Changes to a minibinder against a hemerythrin-like domain-containing protein

The target was a hemerythrin-like domain-containing protein from Pseudomonadota.

Target sequence: MTTIAEFMANDHQACDAKFADAEAAALTDDWSQAEPAFNAFRDGMARHFRMEEDVLFPALKSSGGPAGPVHVMLMEHAQIKELVKQMGAAVERKDAQEYGGLSETLLMVMQQHNHKEENILYPITDQILAAQRETLLGQMQAV

Starting binder sequence: RDEAYEEMVEEMKKFVAFVRKAFGDDGEFSDERESVLIELLREYFDRYFEDGDDGEFEELLKLVLQ

The two are predicted to dock like this:
């Protein structure tokens, strides 16, 4: 039986793998690999955020969960989305140095963000939303 | 303080209560998890104070974690 925390942390790991693939290709100026790898990373991150923004966080709010931490996470999503947008521009310009600097910043921001979710927020969702777990997992898989 | 500040304090207390219920029932609450909790509380506090005041946060933290 998969918990919300396990499902979401596994998705974090999948996004991390895509991030690493895109960074490796971009830093060696292999744009024929870097562009599709970055697109896979960008799309995986966007999907991950839709799981949270369209399914998980609304369910937590509707069930009386803590609003403050959710708001912090949503502000960090906006920060991450902006960094990813700038990285996309670096891919278009084939600018390995710019991509590298942005990716270092994004890694730090993502690691801090994911750490807060995995250690505090996701376990709270499993506690509050236990009765809805299977439904929510199905909805997040379909985003 | 104003009404928005009091609402922030109550939301922080609610959040701490959720965390304690989720992790404190076993009598174990790791230093790492407490550090993450404090970081989240600080970030929420910083939304109300543009030039964060460590003294005010420390006083709030004592109240909320009590």
């Amino acid at each position: 039986m998969t918990t919300i925390a396990e499902f979401m942390a596994n998705d974090h790991q999948a996004c991390d793998a895509k991030f690493a693939d895109a960074e490796a290709a971009a830093l060696t100026d292999d744009w024929s690999q870097a562009e599709p790898a970055f697109n896979a990373f960008r799309d995986g991150m966007a999907r991950h955020f839709r799981m949270e923004e369209d399914v998980l966080f609304p369910a937590l709010k509707s069930s009386g969960g803590p609003a403050g931490p959710v708001h912090v996470m949503l502000m960090e999503h906006a920060q991450i989305k902006e960094l990813v947008k700038q990285m996309g521009a670096a891919v278009e310009r084939k600018d390995a140095q710019e991509y590298g600097g942005l990716s270092e910043t994004l890694l730090m921001v993502m690691q801090q963000h994911n750490h807060k979710e995995e250690n505090i927020l996701y376990p709270i969702t499993d506690q509050i939303l236990a009765a809805q777990r299977e439904t929510l997992l199905g909805q997040m898989q379909a985003v | 303080r104003d009404e928005a500040y009091e609402e922030m304090v109550e939301e922080m207390k609610k959040f701490v209560a959720f965390v304690r219920k989720a992790f404190g029932d076993d009598g174990e609450f790791s230093d790492e998890r407490e550090s993450v909790l404090i970081e989240l509380l600080r970030e929420y506090f910083d939304r109300y104070f543009e030039d964060g005041d460590d003294g005010e946060f420390e006083e709030l933290l004592k109240l909320v974690l009590q």

Nothing was measured in the lab; all structures and effects on binding were computed.

The first step changed the binder's E to K at position 11, F to R at 15, V to K at 19 and V to L at 36. There was reason to expect much weaker binding than with the starting design, which remained the baseline. Binder F15 had rested on the target's P66, P69, I120 and I124, and binder V19 and V36 had also touched I120. The variant could not be placed reliably on the target. Bringing positive charges to that nonpolar patch was a likely cause, though no change was tested alone.

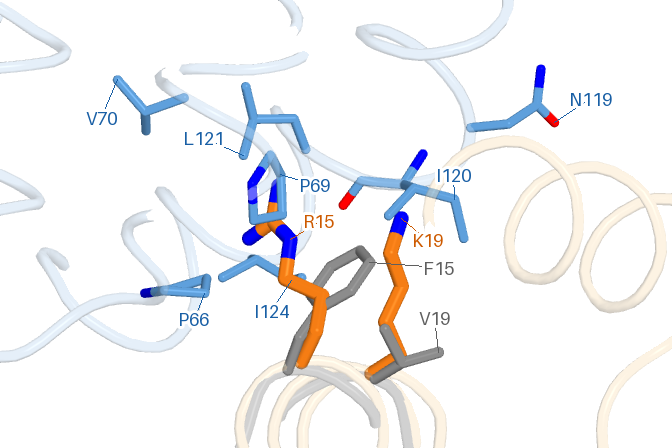
F to R at 15 and V to K at 19, laid onto the earlier pose near target P66, P69, I120 and I124, with old side chains gray, new ones orange and target residues blue. Each close-up shows one of several predicted models, with close polar atoms joined by dashes; only those that persist from model to model count as bonds in the text.

The second step changed E to L at position 11, V to E at 19, A to S at 22 and F to L at 23. Predicted binding went sharply downward. Binder V19 and F23 had both met target I120, and the backbone of binder A22 had hydrogen-bonded to target Q127. Again no dependable complex emerged. A carboxylate at 19 would suit the neighboring isoleucine poorly, but its effect could not be separated from the rest.

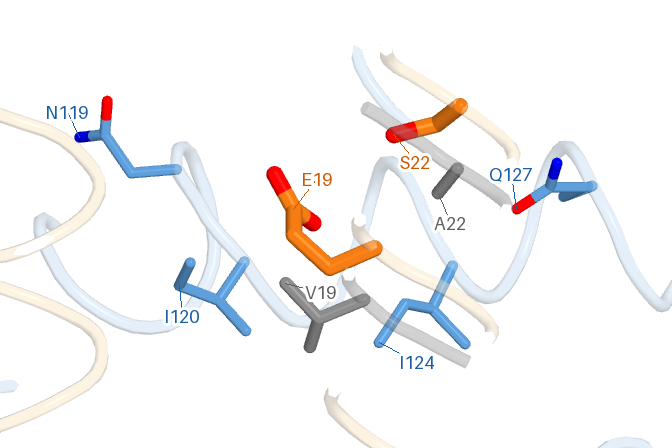
V to E at 19 and A to S at 22, with target N119, I120, I124 and Q127.

Next came E to F at position 11, F to I at 23, E to D at 43 and R to K at 47. Modelled binding under these changes was impaired. Locally they looked reasonable: binder F11 reached target G68, I23 kept the contacts with target I120 and P123, D43 kept the salt bridge to target K116, and K47 hydrogen-bonded to target H71. However, the unchanged binder F15 lost target I120 and I124, suggesting that the nonpolar core had been disturbed.

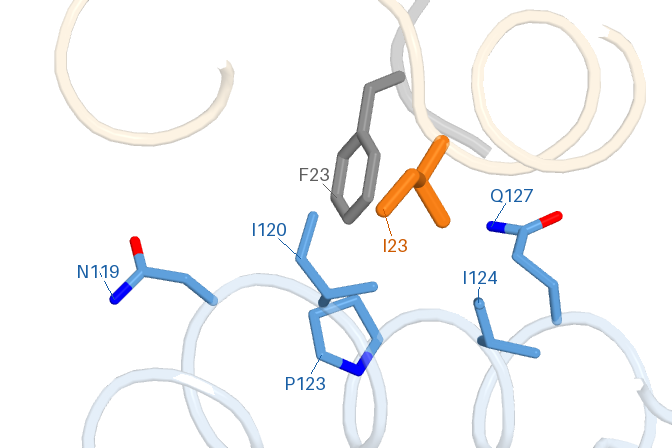
F to I at 23, with target I120, P123 and I124.

The fourth step changed K to A at position 21, and binding was expected to be neither stronger nor weaker. The lysine had lain against target Q127, which the alanine only grazed. That contact apparently contributed little, and the baseline kept its lysine.

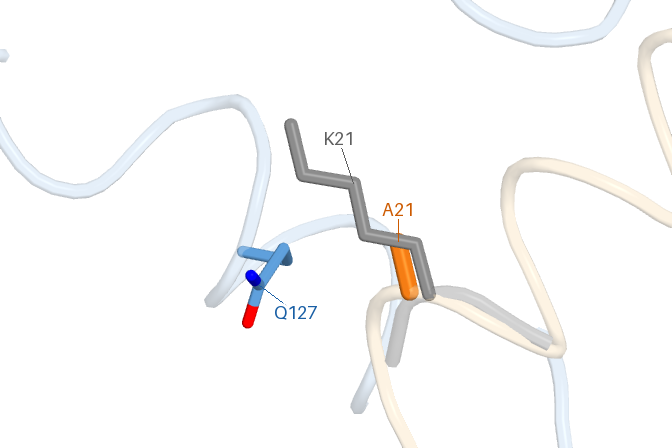
K to A at 21, beside target Q127.

For L to V at position 40, the predicted direction of binding was downward. The leucine had spanned target K116 and I120, whereas valine reached only K116. Binder E32 also let go of target H115. Valine is shorter and less favorable in a helix, so the position probably needed the leucine's reach.

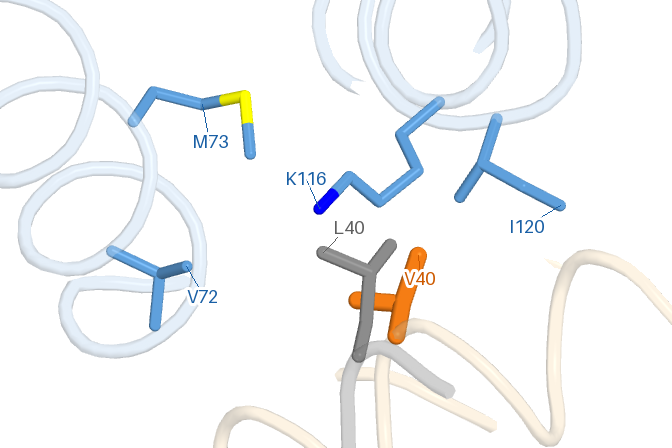
L to V at 40, with target V72, M73, K116 and I120.

The sixth step combined K to R at position 21, V to L at 36, E to R at 39 and E to W at 43. Computed binding was impaired. Binder E39 and E43 had each formed a salt bridge with target K116, and both bridges disappeared. Binder L36 turned to target H115 and N119, giving up K116 and I120. The tryptophan found target H71, V72 and M75, but that surface seemingly did not repay what was lost around the lysine.

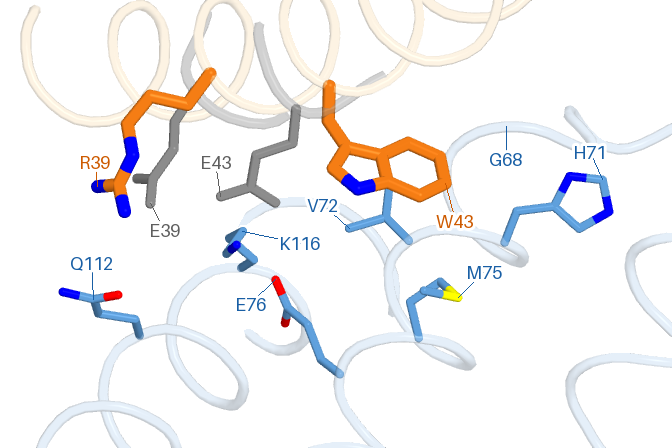
E to W at 43 and E to R at 39, with target H71, V72, M75, Q112 and K116.

The seventh step changed F to A at position 18. There was reason to expect much stronger binding, and this became the baseline. The ring had touched target G65, P66, I124 and I128, while alanine kept only P66 and I124. Elsewhere, though, binder E11 gained a hydrogen bond to the backbone of target A67, binder K14 settled on target P66, and binder L40 reached target V72. The bulky ring had probably held the binder off the target's loop, and a methyl group let both helices seat better.

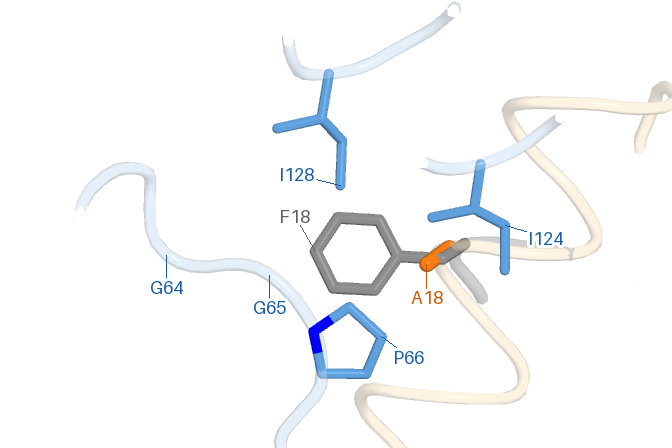
F to A at 18, with target G65, P66, I124 and I128.

Changing E to L at position 11 sent predicted binding steeply downward from this new baseline. Leucine could not accept the hydrogen bond from the backbone of target A67 and found no lasting contact of its own. Binder K14 and A18 both lost target P66, and binder L40 lost target V72. The glutamate seemed to help seat the binder against the loop, whose exposed backbone suits a polar partner.

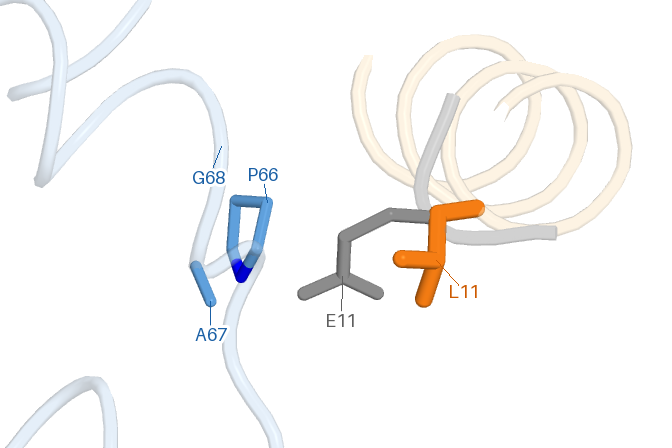
E to L at 11, with target P66, A67 and G68.

With A to L at position 22, modelled binding was impaired. The alanine had fitted against target I124 and Q127, and leucine added P123. Its neighbors paid for this: binder K14, A18 and F23 lost target P66, I124 and I120, respectively. As at position 18, extra bulk on the first helix appeared to prop the surfaces apart.

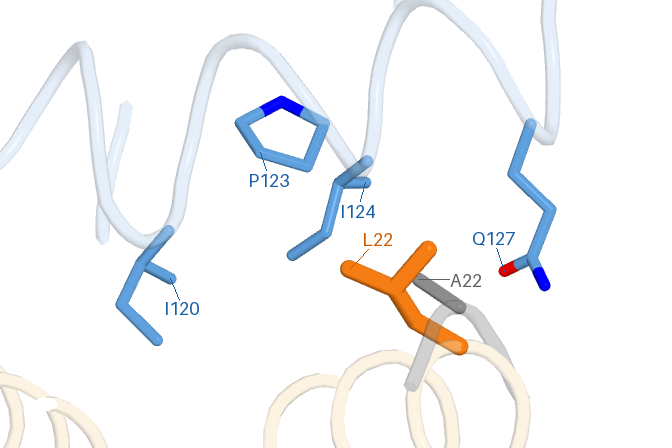
A to L at 22, with target I120, P123, I124 and Q127.

The tenth step changed Y to M at position 44. Stronger binding was expected, and the methionine was carried forward. Both side chains lay against target G68, so the contacts did not explain the gain. A flexible chain may simply fit the surface over a glycine more easily than a rigid ring.

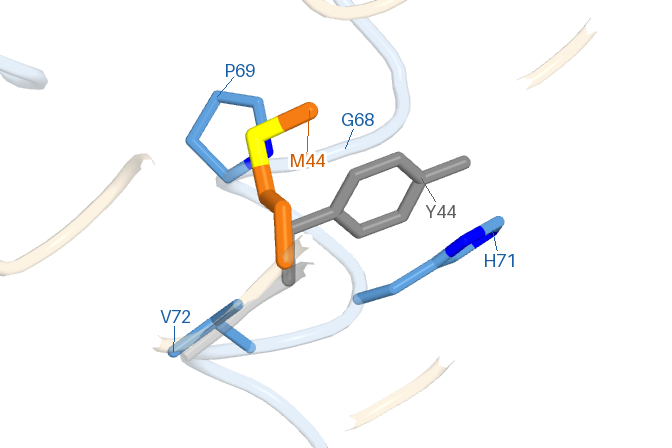
Y to M at 44, with target G68, P69, H71 and V72.

The next step changed V to A at position 19, F to L at 23, R to K at 33 and V to I at 36. Predicted binding moved upward, and all four entered the baseline. Binder I36 kept target K116 and I120 and added H115 and N119. Binder L23 still covered target I120 and P123, binder K33 hydrogen-bonded to target N119, and binder A19 largely withdrew from the interface. The gain came despite losing the links from binder E32 to target H115 and the salt bridge from binder E39 to target K116. The isoleucine's wider coverage was a plausible contributor, but no variant isolated it.

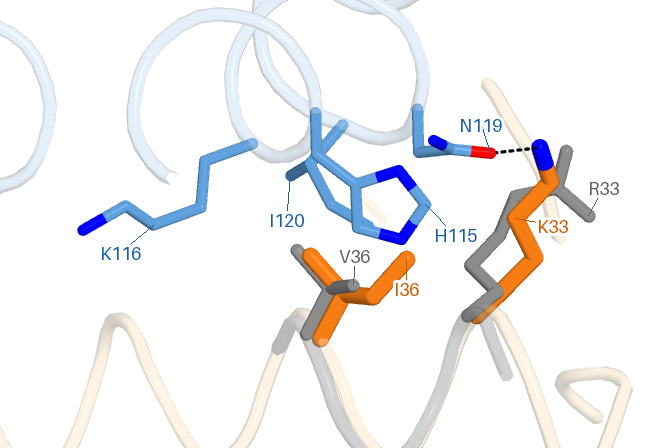
V to I at 36 and R to K at 33, with target H115, K116, N119 and I120.

Under R to N at position 47, computed binding was preserved, and the baseline stayed as it was. The arginine had hydrogen-bonded to target H71, while asparagine touched target M75 instead, and binder E39 regained its bridge to target K116. The histidine contact therefore looked replaceable.

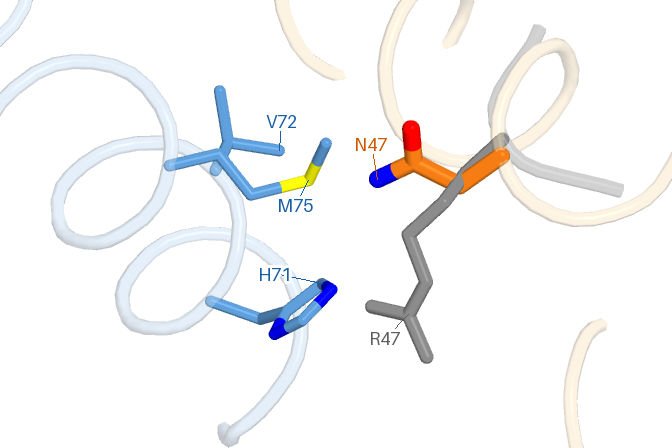
R to N at 47, with target H71, V72 and M75.

The thirteenth step changed L to D at position 37, giving reason to expect much weaker binding. Aspartate still lay against target I120, as leucine had, but binder L23 lost that residue and binder K33 lost its hydrogen bond to target N119. The likely cost was stripping water from a charge and offering it only hydrocarbon in return.

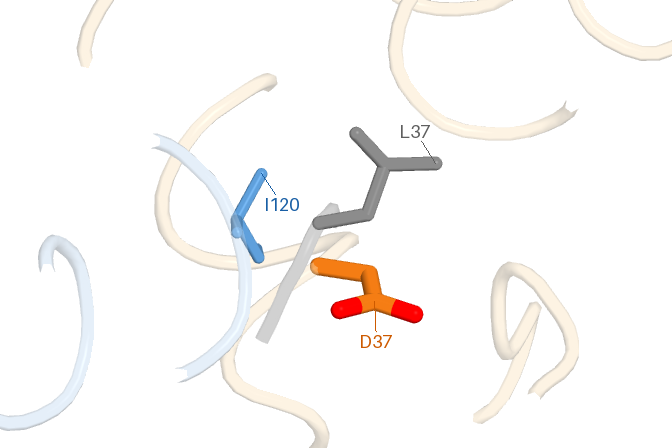
L to D at 37, beside target I120.

Then came A to V at position 22, K to L at 33, E to K at 39 and L to P at 40. The prediction for binding pointed sharply downward, and no trustworthy arrangement of the complex remained. Binder L40 had touched target V72, K116 and I120, and a proline there would be expected to distort the second helix. Leucine at 33 also could not supply the lysine's hydrogen bond to target N119, and valine added bulk at 22, so the blame may have been shared.

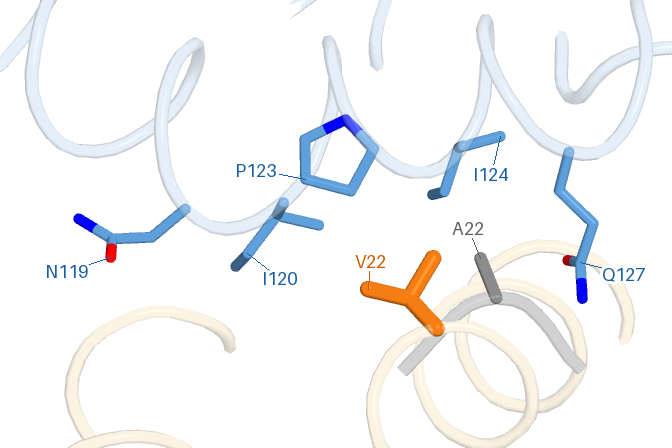
A to V at 22, with target P123, I124 and Q127.

With I to Q at position 36, predicted binding was impaired. Glutamine stayed on target H115 and N119 and hydrogen-bonded to the latter, but binder K33 lost its own bond to that asparagine. The isoleucine's contacts with target K116 and I120 also vanished. In effect one hydrogen bond replaced another, and the lost nonpolar packing probably decided the result.

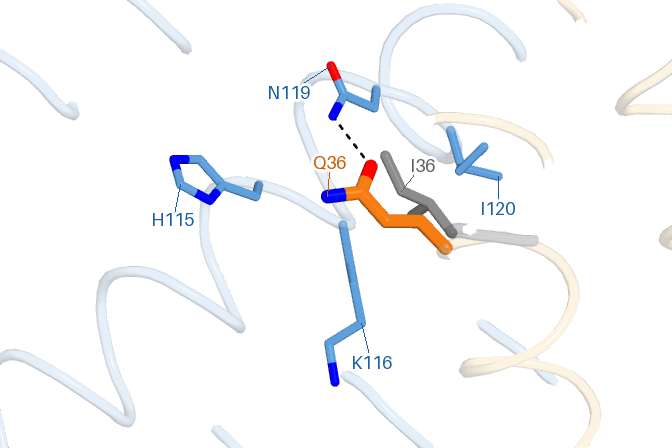
I to Q at 36, with target H115, K116, N119 and I120.

The sixteenth step changed F to D at position 15, and binding was expected to be far weaker. The ring had joined target P66 and P69 on one side to target I120 and I124 on the other. Aspartate reached only the prolines, and binder K14 and A18 lost their hold on the target's loop. This argued for a large nonpolar residue at 15, consistent with the earlier variant that carried arginine there.

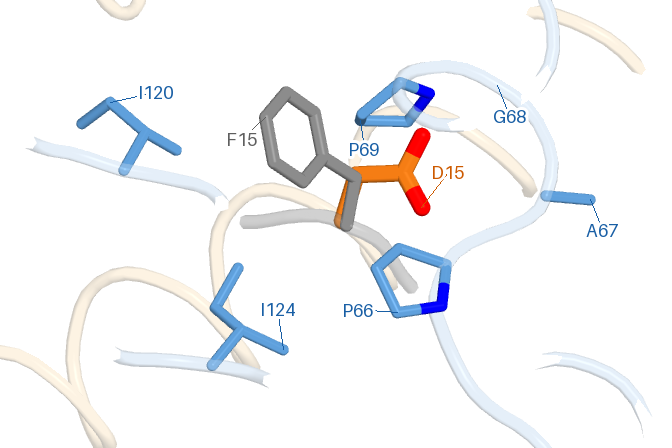
F to D at 15, with target P66, P69, I120 and I124.

The following step combined K to E at position 14, L to M at 40, E to R at 43 and R to I at 47. Predicted binding moved in neither direction, and the changes were not kept. Binder R43 traded the salt bridge with target K116 for one with target E76, while binder E39 picked up K116. Because those target residues are adjacent in space, either charge at 43 met both a partner and a like charge. Binder M40 retained target K116 and I120, but the hydrogen bonds from positions 14 and 47 were lost. Gains and losses may have cancelled.

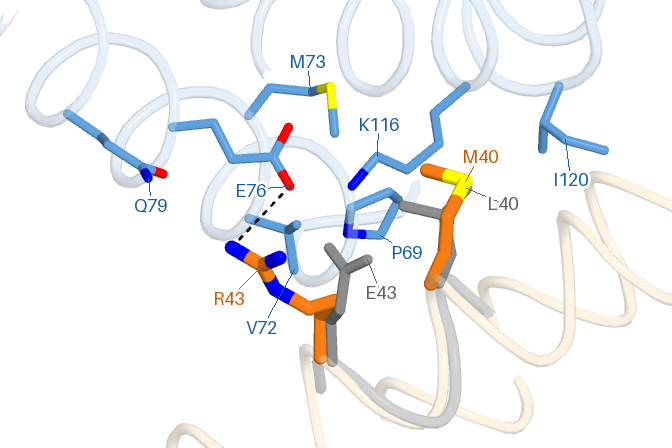
E to R at 43 and L to M at 40, with target V72, E76, K116 and I120.

The eighteenth step changed A to I at position 19, K to S at 33, L to I at 37 and R to P at 47. Modelled binding was greatly impaired. Both new isoleucines touched target I120, but binder L23 lost it. Serine did not keep the hydrogen bond to target N119, and proline lost target H71. Crowding around target I120 and a proline within the helix were both plausible causes.

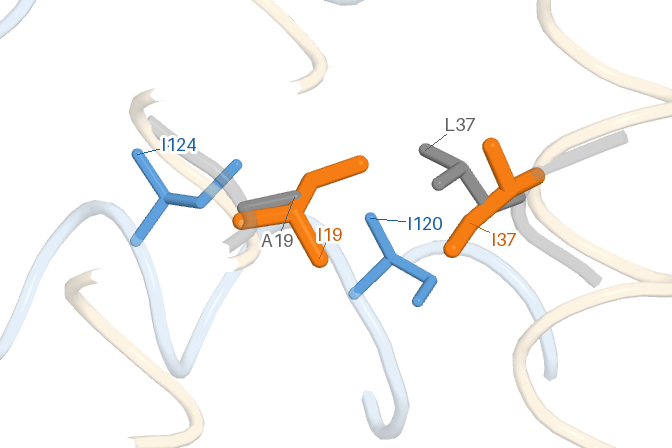
A to I at 19 and L to I at 37, with target I120 and I124.

The best design was the baseline from the eleventh step, predicted to bind far better than the start and with a confidently modelled interface. It carried F to A at position 18, V to A at 19, F to L at 23, R to K at 33, V to I at 36 and Y to M at 44.

Final binder sequence: RDEAYEEMVEEMKKFVAAARKALGDDGEFSDEKESILIELLREMFDRYFEDGDDGEFEELLKLVLQ

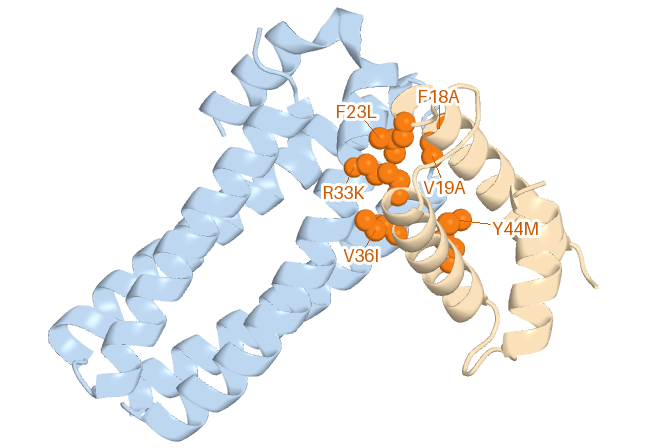
The whole final complex, with the target pale blue, the binder pale orange and side chains that differ from the start as orange spheres.

Overall, the predictions favored a close nonpolar cover over target I120 and I124, extending to P66 and P69. On the binder's first helix, that meant a large hydrophobic residue such as phenylalanine at 15, small alanines at 18 and 22, and a nonpolar residue at 23. On the second, it meant isoleucine at 36, leucine at 37, a side chain with leucine's reach at 40, and methionine over tyrosine at 44.

Around that core, the favored design kept binder K33 on target N119 and an acidic partner for target K116. Glutamate was preferred to leucine at binder position 11, although its backbone hydrogen bond did not persist in the final complex. Binder positions 21 and 47 tolerated alanine and asparagine, respectively. The predictions argued against charges at 15 or 37, bulk at 18 or 22, a polar residue at 36 and a shortened one at 40, and, less certainly because it was never tried alone, against proline in the second helix.